# Shaping a minibinder against a HigA2-like protein

The target is a HigA2-like helix-turn-helix domain-containing protein from Neorickettsia, or possibly one domain of it. Its binding site combines strands, neighbouring helices and short loops.

Target sequence: MLKDIVRDDKISEGGEYVDVDRFSISDPSQLSDVRSILVKRISQIIAYNNWSQKYAASLLKIDQPKVSQIKSFKTEGFSLERLLKFFILLGWKVDVRLTK

Starting minibinder, 81 residues: QELADFTPEERRAAEEIAREAGINPYDPDELVDPVIRMRPAESLSDAEMRAALLRFRVASRLWRLLYRRRQRRRRRRRRRQ

Modelled complex:
């Protein structure tokens, strides 16, 4: 059985899954928490790979000021959909499912 | 008409997502929540990236569609009370 690394450590480095579990859209604090987790993880990926802000901007298809915002852990201006697209652009496998 | 706005390719993806979840995407009473899993991939081909983006866009649209229906029912119920 494959172990779900996100259940053990959602922020651990290298090869980890980020398992953004079920969240309620009627609870804005849960949505804000998810966005913060994703911004922090993208910032960690940039730092871990030693990418310049210019290179990171080209990978994410955004301008350098937006990369600076990510590296400062700012969530303003980054919808959940946009953050997930960043992970896809970085070559991550993103699996979005609906469940009852 | 929200599902009618999907392209044939998007509709096929939406039906696959619904089948995986065991839901009827045409039933206005379906209740669903998203589950998002992400992991590093060793490599994604251009075709794999395009398929992932299509699936993400469709899943997000379907989820928001069902969420908006639920919100409209909540608002109508409150106004009647």

All structures and binding outcomes here are computed predictions, not laboratory measurements. Each trial mutates the best binder so far, called the reference.

## The binder's strand and its neighbours

Trial 1 puts leucine in place of Met38 on the binder's strand and tyrosine in place of Leu62 on its second helix. Met38 rests against the target's Leu38, Phe87, Trp92 and Val94, and Leu62 against target Leu98. Is this pair expected to enhance or reduce affinity?

Prediction: reduce it. No reliable bound arrangement emerges, so the contacts cannot tell us which mutation is responsible.

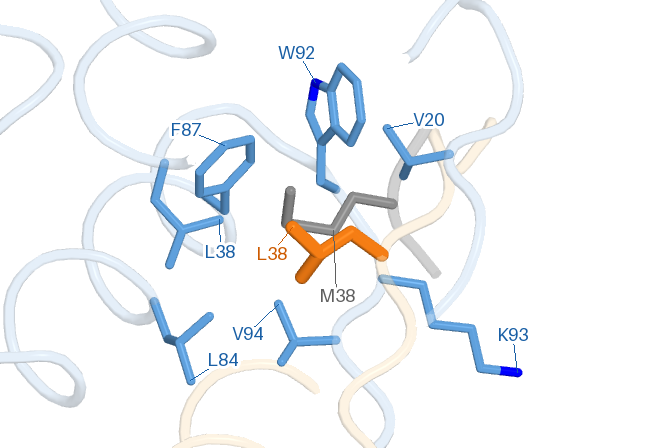
Leucine (orange) in place of binder Met38 (gray), with target residues including Phe87, Trp92 and Val94 in blue. Each close-up shows one of several predicted models, with close polar atoms joined by dashes; the text follows the consensus of the predictions, so the two can differ.

Trial 2 puts tyrosine in place of Ile36, methionine in place of Pro40, isoleucine in place of Ala41 and histidine in place of Phe56. Strand residue Ile36 and second-helix Phe56 both touch target Leu84 and Val96, Pro40 meets target Trp92, and loop residue Ala41 only grazes the site. Does predicted binding stay unchanged?

Prediction: no, it falls sharply. The complex is too uncertain to interpret, though polar groups at 36 and 56 may suit their greasy surroundings poorly.

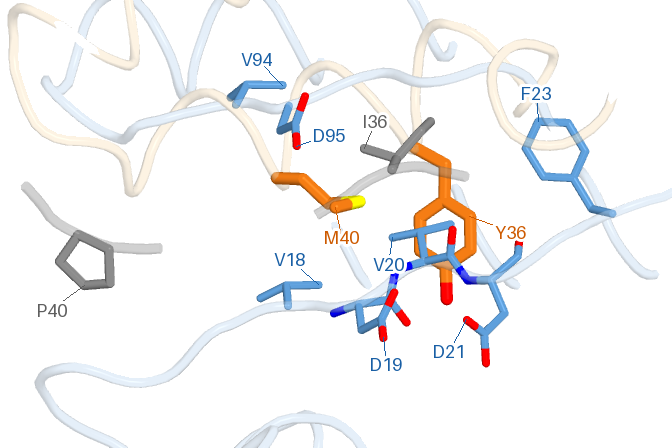
Tyrosine in place of Ile36 and methionine in place of Pro40, overlaid on the reference pose near target Phe23 and Val94.

Trial 3 puts valine in place of both Met38 and Pro40, which share target Trp92 as a partner. Is this variant predicted to bind less well than the reference?

Prediction: yes, far less well, and its placement is unreliable. Valine may be too short to reach what Met38 reaches, but losing the proline could also matter.

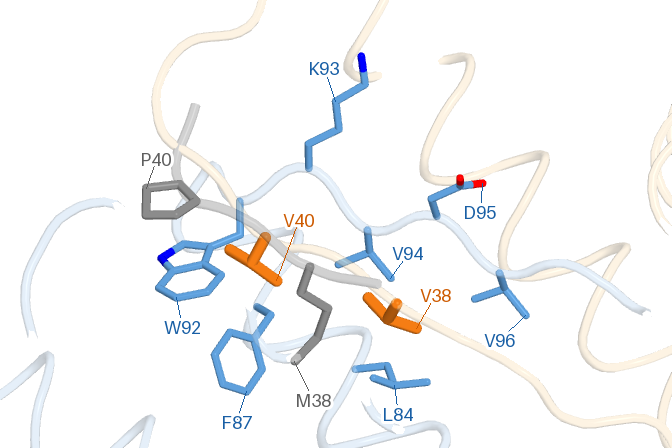
Valine in place of Met38 and Pro40, overlaid on the reference pose near target Phe87, Trp92 and Val94.

Trial 4 puts asparagine in place of Asp33, glutamate in place of Arg37, leucine in place of Met38 and proline in place of Glu42. Asp33 and Arg37 form backbone hydrogen bonds with target Thr99 and Asp95 respectively, Met38 occupies its hydrophobic patch, and loop residue Glu42 has no lasting target partner. Should we expect higher or lower affinity?

Prediction: higher, and this becomes the reference. Glu37 forms salt bridges with target Arg22 and Arg97, although binder Glu20 loses its bridge to the latter. The new leucine retains target Phe87, Trp92 and Val94, while its backbone bonds to target Asp21. An acid facing arginines plausibly helps, but no mutation is isolated.

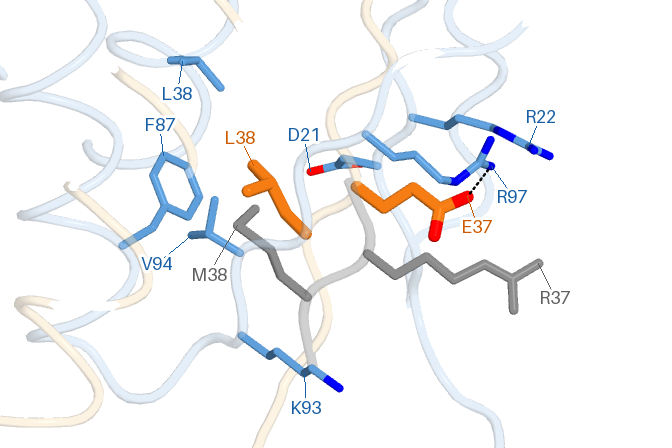
Leucine in place of Met38 and glutamate in place of Arg37, with target Arg22, Phe87 and Arg97.

Trial 5 puts leucine in place of Pro34 and tryptophan in place of Tyr67. On the strand, Pro34 touches target Ile25 and Leu98; on the second helix, Tyr67 hydrogen-bonds to target Asp27 and touches target Pro28. Is modelled binding unchanged?

Prediction: no, it rises greatly, and both mutations are carried forward. Leu34 keeps the proline's partners, and Trp67 lies against target Asp27 and Pro28 without the hydrogen bond. Leucine generally suits a strand better than proline, which lacks a backbone NH, but either mutation could contribute.

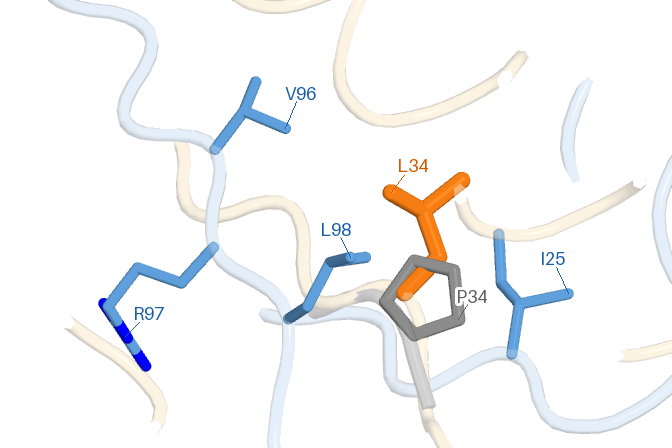
Leucine in place of Pro34, beside target Ile25 and Leu98.

## The second helix

Trial 6 puts tyrosine in place of Leu53, which leans on target Lys85 and Ile88. Should this variant bind less well than the reference, by prediction?

Prediction: yes, less well. Tyrosine keeps both partners, but binder Met49 loses target Lys85 and Leu89, and binder Phe56 shifts its contacts. The larger ring probably disturbs the neighbouring packing.

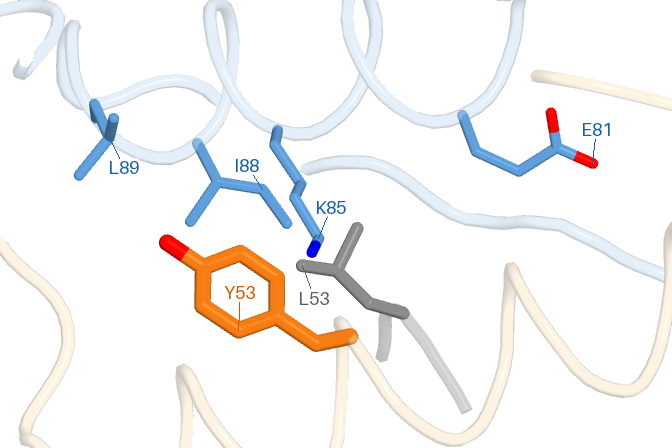
Tyrosine in place of Leu53, beside target Lys85 and Ile88.

Trial 7 puts glycine in place of Arg55, which hydrogen-bonds to the backbone of target Val96. Is this expected to enhance or reduce affinity?

Prediction: neither, so the reference stays. Glycine makes no persistent target contact, suggesting that the arginine's bond adds little overall.

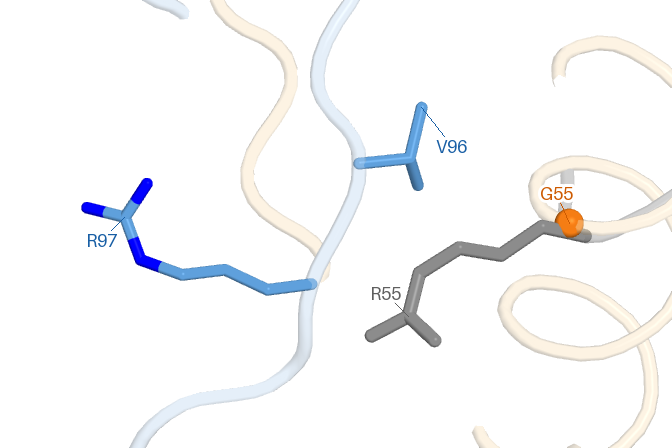
Glycine in place of Arg55, near target Val96 and Arg97.

## The strand and its flanking loops

Trial 8 puts lysine in place of Glu37 and asparagine in place of binder Leu38. The glutamate pairs with target Arg97, and the leucine nestles against target Phe87, Trp92 and Val94. Does predicted binding hold steady?

Prediction: no, it drops steeply, leaving no trustworthy complex. A positive charge near arginines and a polar amide in a hydrophobic patch are both plausible causes.

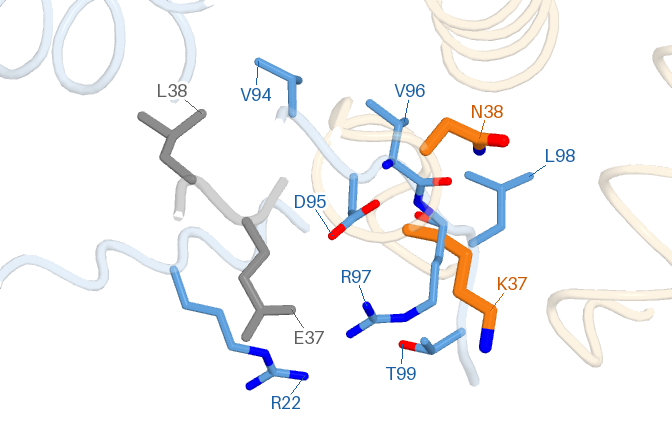
Lysine in place of Glu37 and asparagine in place of binder Leu38, overlaid on the reference pose near target Arg22, Val94 and Arg97.

Trial 9 puts alanine in place of binder Leu31, a loop residue that merely brushes target Thr99 and Lys100. Is weaker binding expected?

Prediction: no, it binds better and becomes the reference. Alanine is just as peripheral, and binder Asn33 loses a hydrogen bond to target Lys100. The contacts do not explain the gain.

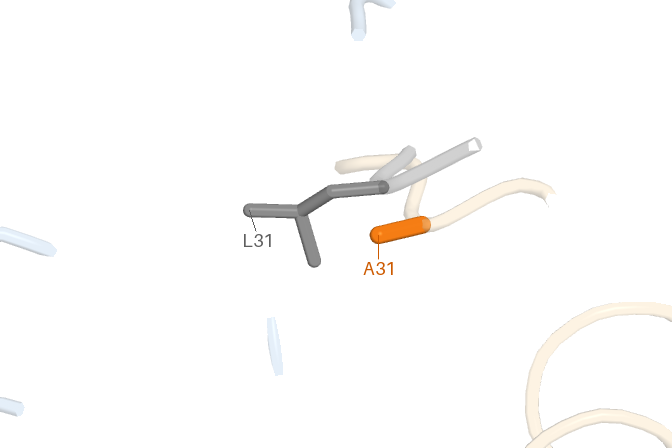
Alanine in place of binder Leu31, with no target residue close enough to draw.

Trial 10 puts glycine in place of Val35, methionine in place of Ile36, and lysine in place of both Arg39 and Ala41. All bond to the target through their backbones. Val35 also touches target Ser24, Arg97 and Thr99, and Ile36 reaches target Leu80 and Leu84. Is affinity expected to rise or fall?

Prediction: it falls a long way. These backbone bonds survive, but Gly35 loses the valine's packing, Met36 trades target Leu84 for target Phe23 and Val96, and Lys41 sits near target Lys93. Lost packing, a floppier strand and charge repulsion may each contribute.

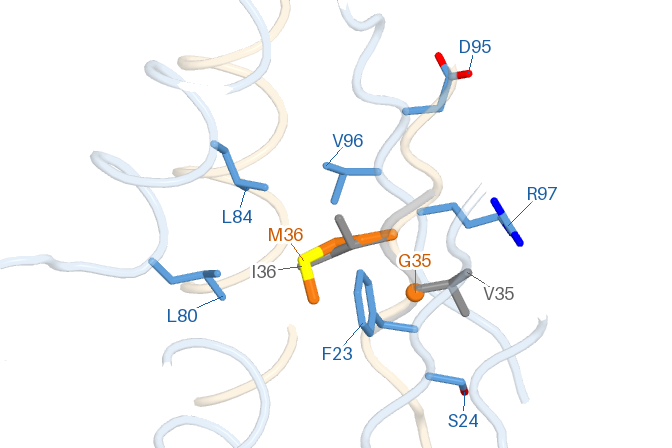
Glycine in place of Val35 and methionine in place of Ile36, with target Phe23, Leu80 and Arg97.

## Around the target's Ile25 and Ser26

Trial 11 puts histidine in place of Trp63. This second-helix residue covers target Ile25 through Pro28, plus target Leu31 and Leu98. Does this leave predicted binding unchanged?

Prediction: yes, about unchanged, and the reference keeps tryptophan. Histidine covers less, but preserves a hydrogen bond to the backbone of target Ile25 and adds one to target Ser26, which may compensate.

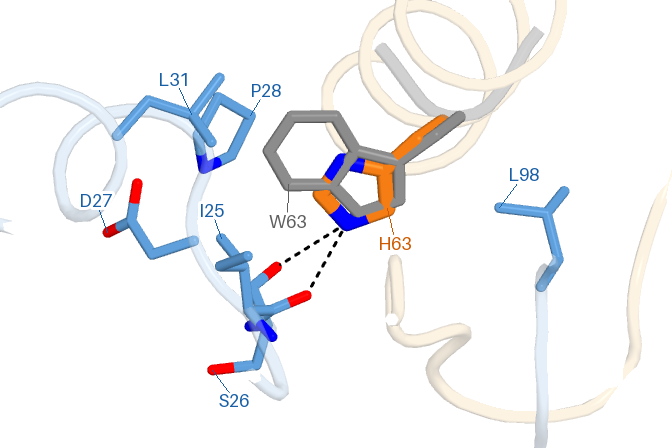
Histidine in place of Trp63, with target Ile25, Ser26 and Pro28.

Trial 12 puts aspartate in place of Asn33, which touches target Ser26 and pairs backbones with target Thr99. Is this variant modelled to bind less well?

Prediction: no, about as well, and the reference stands. Aspartate adds a hydrogen bond to target Ser24 and contact with target Ile25. The retained backbone pairing may matter more than the choice of acid or amide.

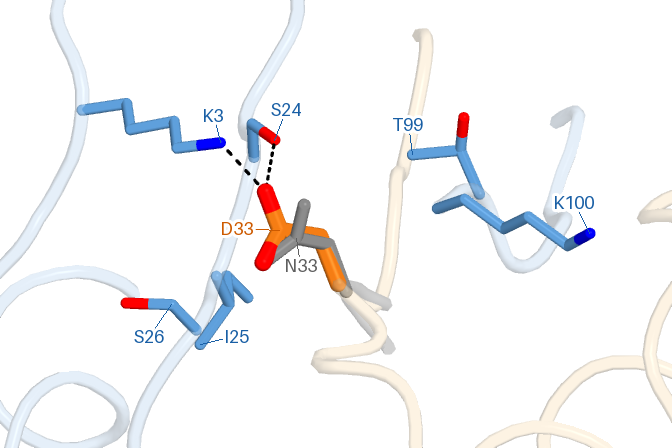
Aspartate in place of Asn33, with target Ser24, Ser26 and Thr99.

## Across the strand and second helix

Trial 13 puts valine in place of Glu37, glutamate in place of Pro40, alanine in place of Met49 and glutamine in place of Arg57. Glu37 and Arg57 form salt bridges with target Arg97 and Glu81 respectively. Pro40 touches target Trp92, and Met49 touches target Lys85, Ile88 and Leu89. Should we expect enhanced or reduced affinity?

Prediction: greatly reduced, with no dependable placement. Removing charge pairs and hydrophobic packing together is a likely cause, though their shares are unknown.

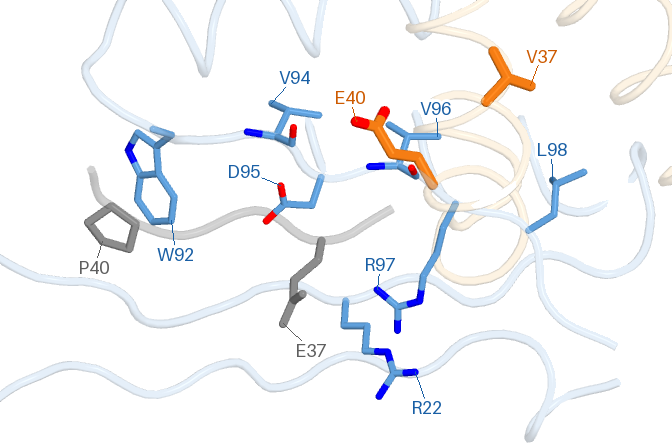
Valine in place of Glu37 and glutamate in place of Pro40, overlaid on the reference pose near target Arg22, Trp92 and Arg97.

Trial 14 puts aspartate in place of Asn33, methionine in place of binder Leu38, histidine in place of Arg39 and tyrosine in place of Trp67. Their target partners include, in order, Ser26, Phe87, the Lys93 backbone and Pro28. Is computed binding unchanged?

Prediction: yes, roughly, so the reference remains. Met38 fills the hydrophobic patch and His39 keeps the backbone bond, while Asp33 and Tyr67 hydrogen-bond to target Ser24 and Asp27 respectively. Each replacement seems to preserve its position's role, although opposing effects could cancel.

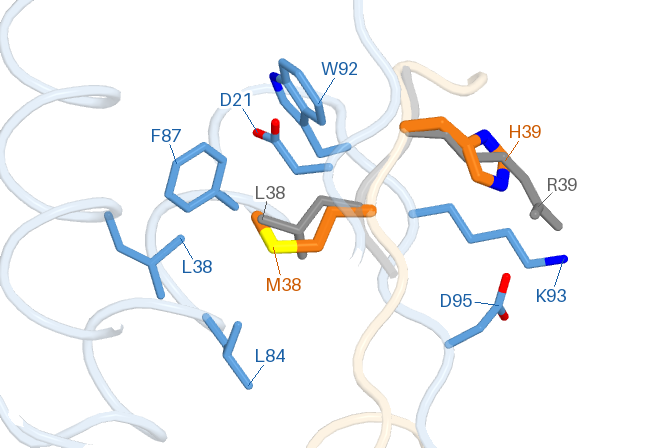
Methionine in place of binder Leu38 and histidine in place of Arg39, with target Phe87, Trp92 and Lys93.

Trial 15 puts arginine in place of Leu34, which sits against target Ile25 and Leu98. Is this variant predicted to bind less well?

Prediction: yes, far less well. Arginine keeps those partners and also reaches target Val96, but binder Val35, Met49 and Trp63 lose some packing. Placing a charge among hydrophobic side chains is probably costly even when contact persists.

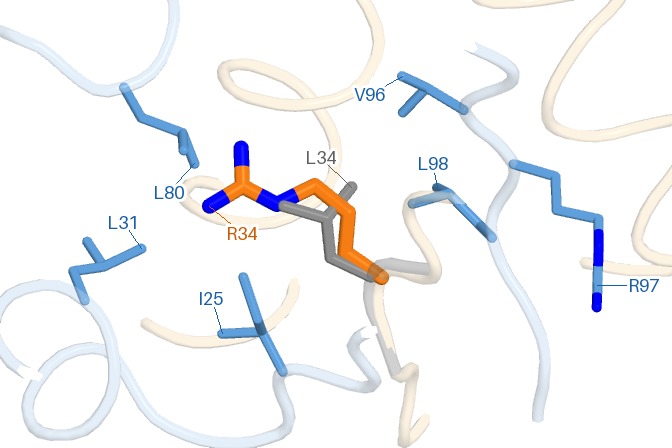
Arginine in place of Leu34, among target Ile25, Val96 and Leu98.

Trial 16 puts aspartate in place of Leu53, the helix residue resting on target Lys85 and Ile88. Is this expected to strengthen or weaken affinity?

Prediction: weaken it. Aspartate hardly reaches either partner and forms no salt bridge with the lysine. Together with the tyrosine result, this suggests a need for a medium-sized hydrophobic side chain.

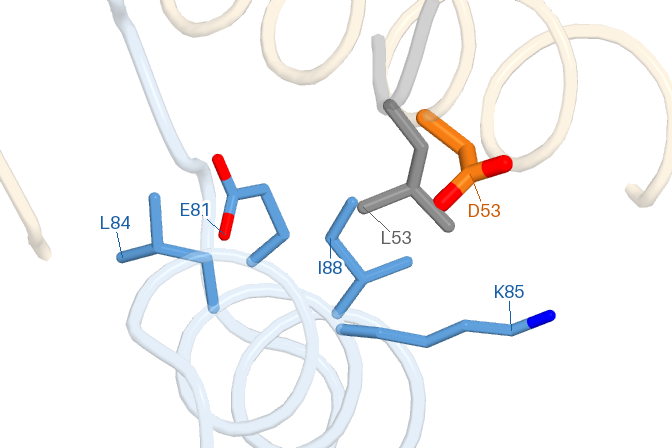
Aspartate in place of Leu53, near target Lys85 and Ile88.

## What this target wants

The best design comes from trial 9 and is predicted to bind far better than the start. It carries Ala31, Asn33, Leu34, Glu37, Leu38, Pro42 and Trp67.

Final sequence: QELADFTPEERRAAEEIAREAGINPYDPDEAVNLVIELRPAPSLSDAEMRAALLRFRVASRLWRLLWRRRQRRRRRRRRRQ

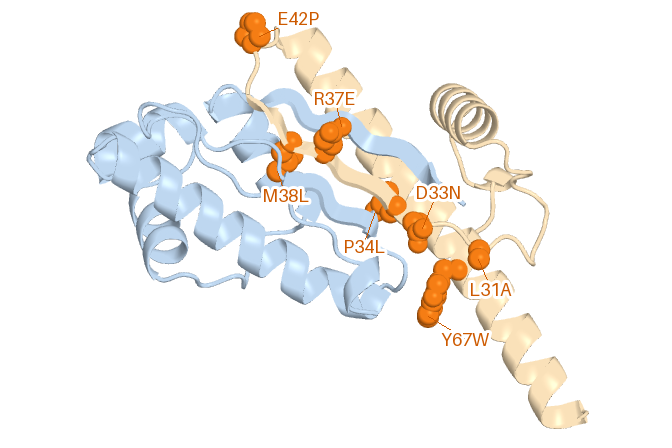
The final complex, with the target pale blue, the binder pale orange and side chains that differ from the start as orange spheres.

The predictions favor a binder strand, residues 33 to 40, whose backbone pairs with target strands on both sides. Along it they favor leucine at 34, retained packing from Val35 and Ile36, glutamate at 37 facing target Arg97, leucine or methionine at 38, and Pro40 against target Trp92. Apart from position 34, these preferences rest on grouped mutations. Alanine is favored over leucine at binder position 31, for no evident reason.

On the second helix, the favored design sets Met49, Leu53 and Phe56 against the target surface from Leu80 to Leu89. Binder positions 33, 55 and 63 each tolerate the single replacement tried.

The predictions argue against arginine at 34 and against a bulky ring or short acid at 53. Less directly, they warn against glycine at 35, short or polar residues at 38, and replacing Pro40.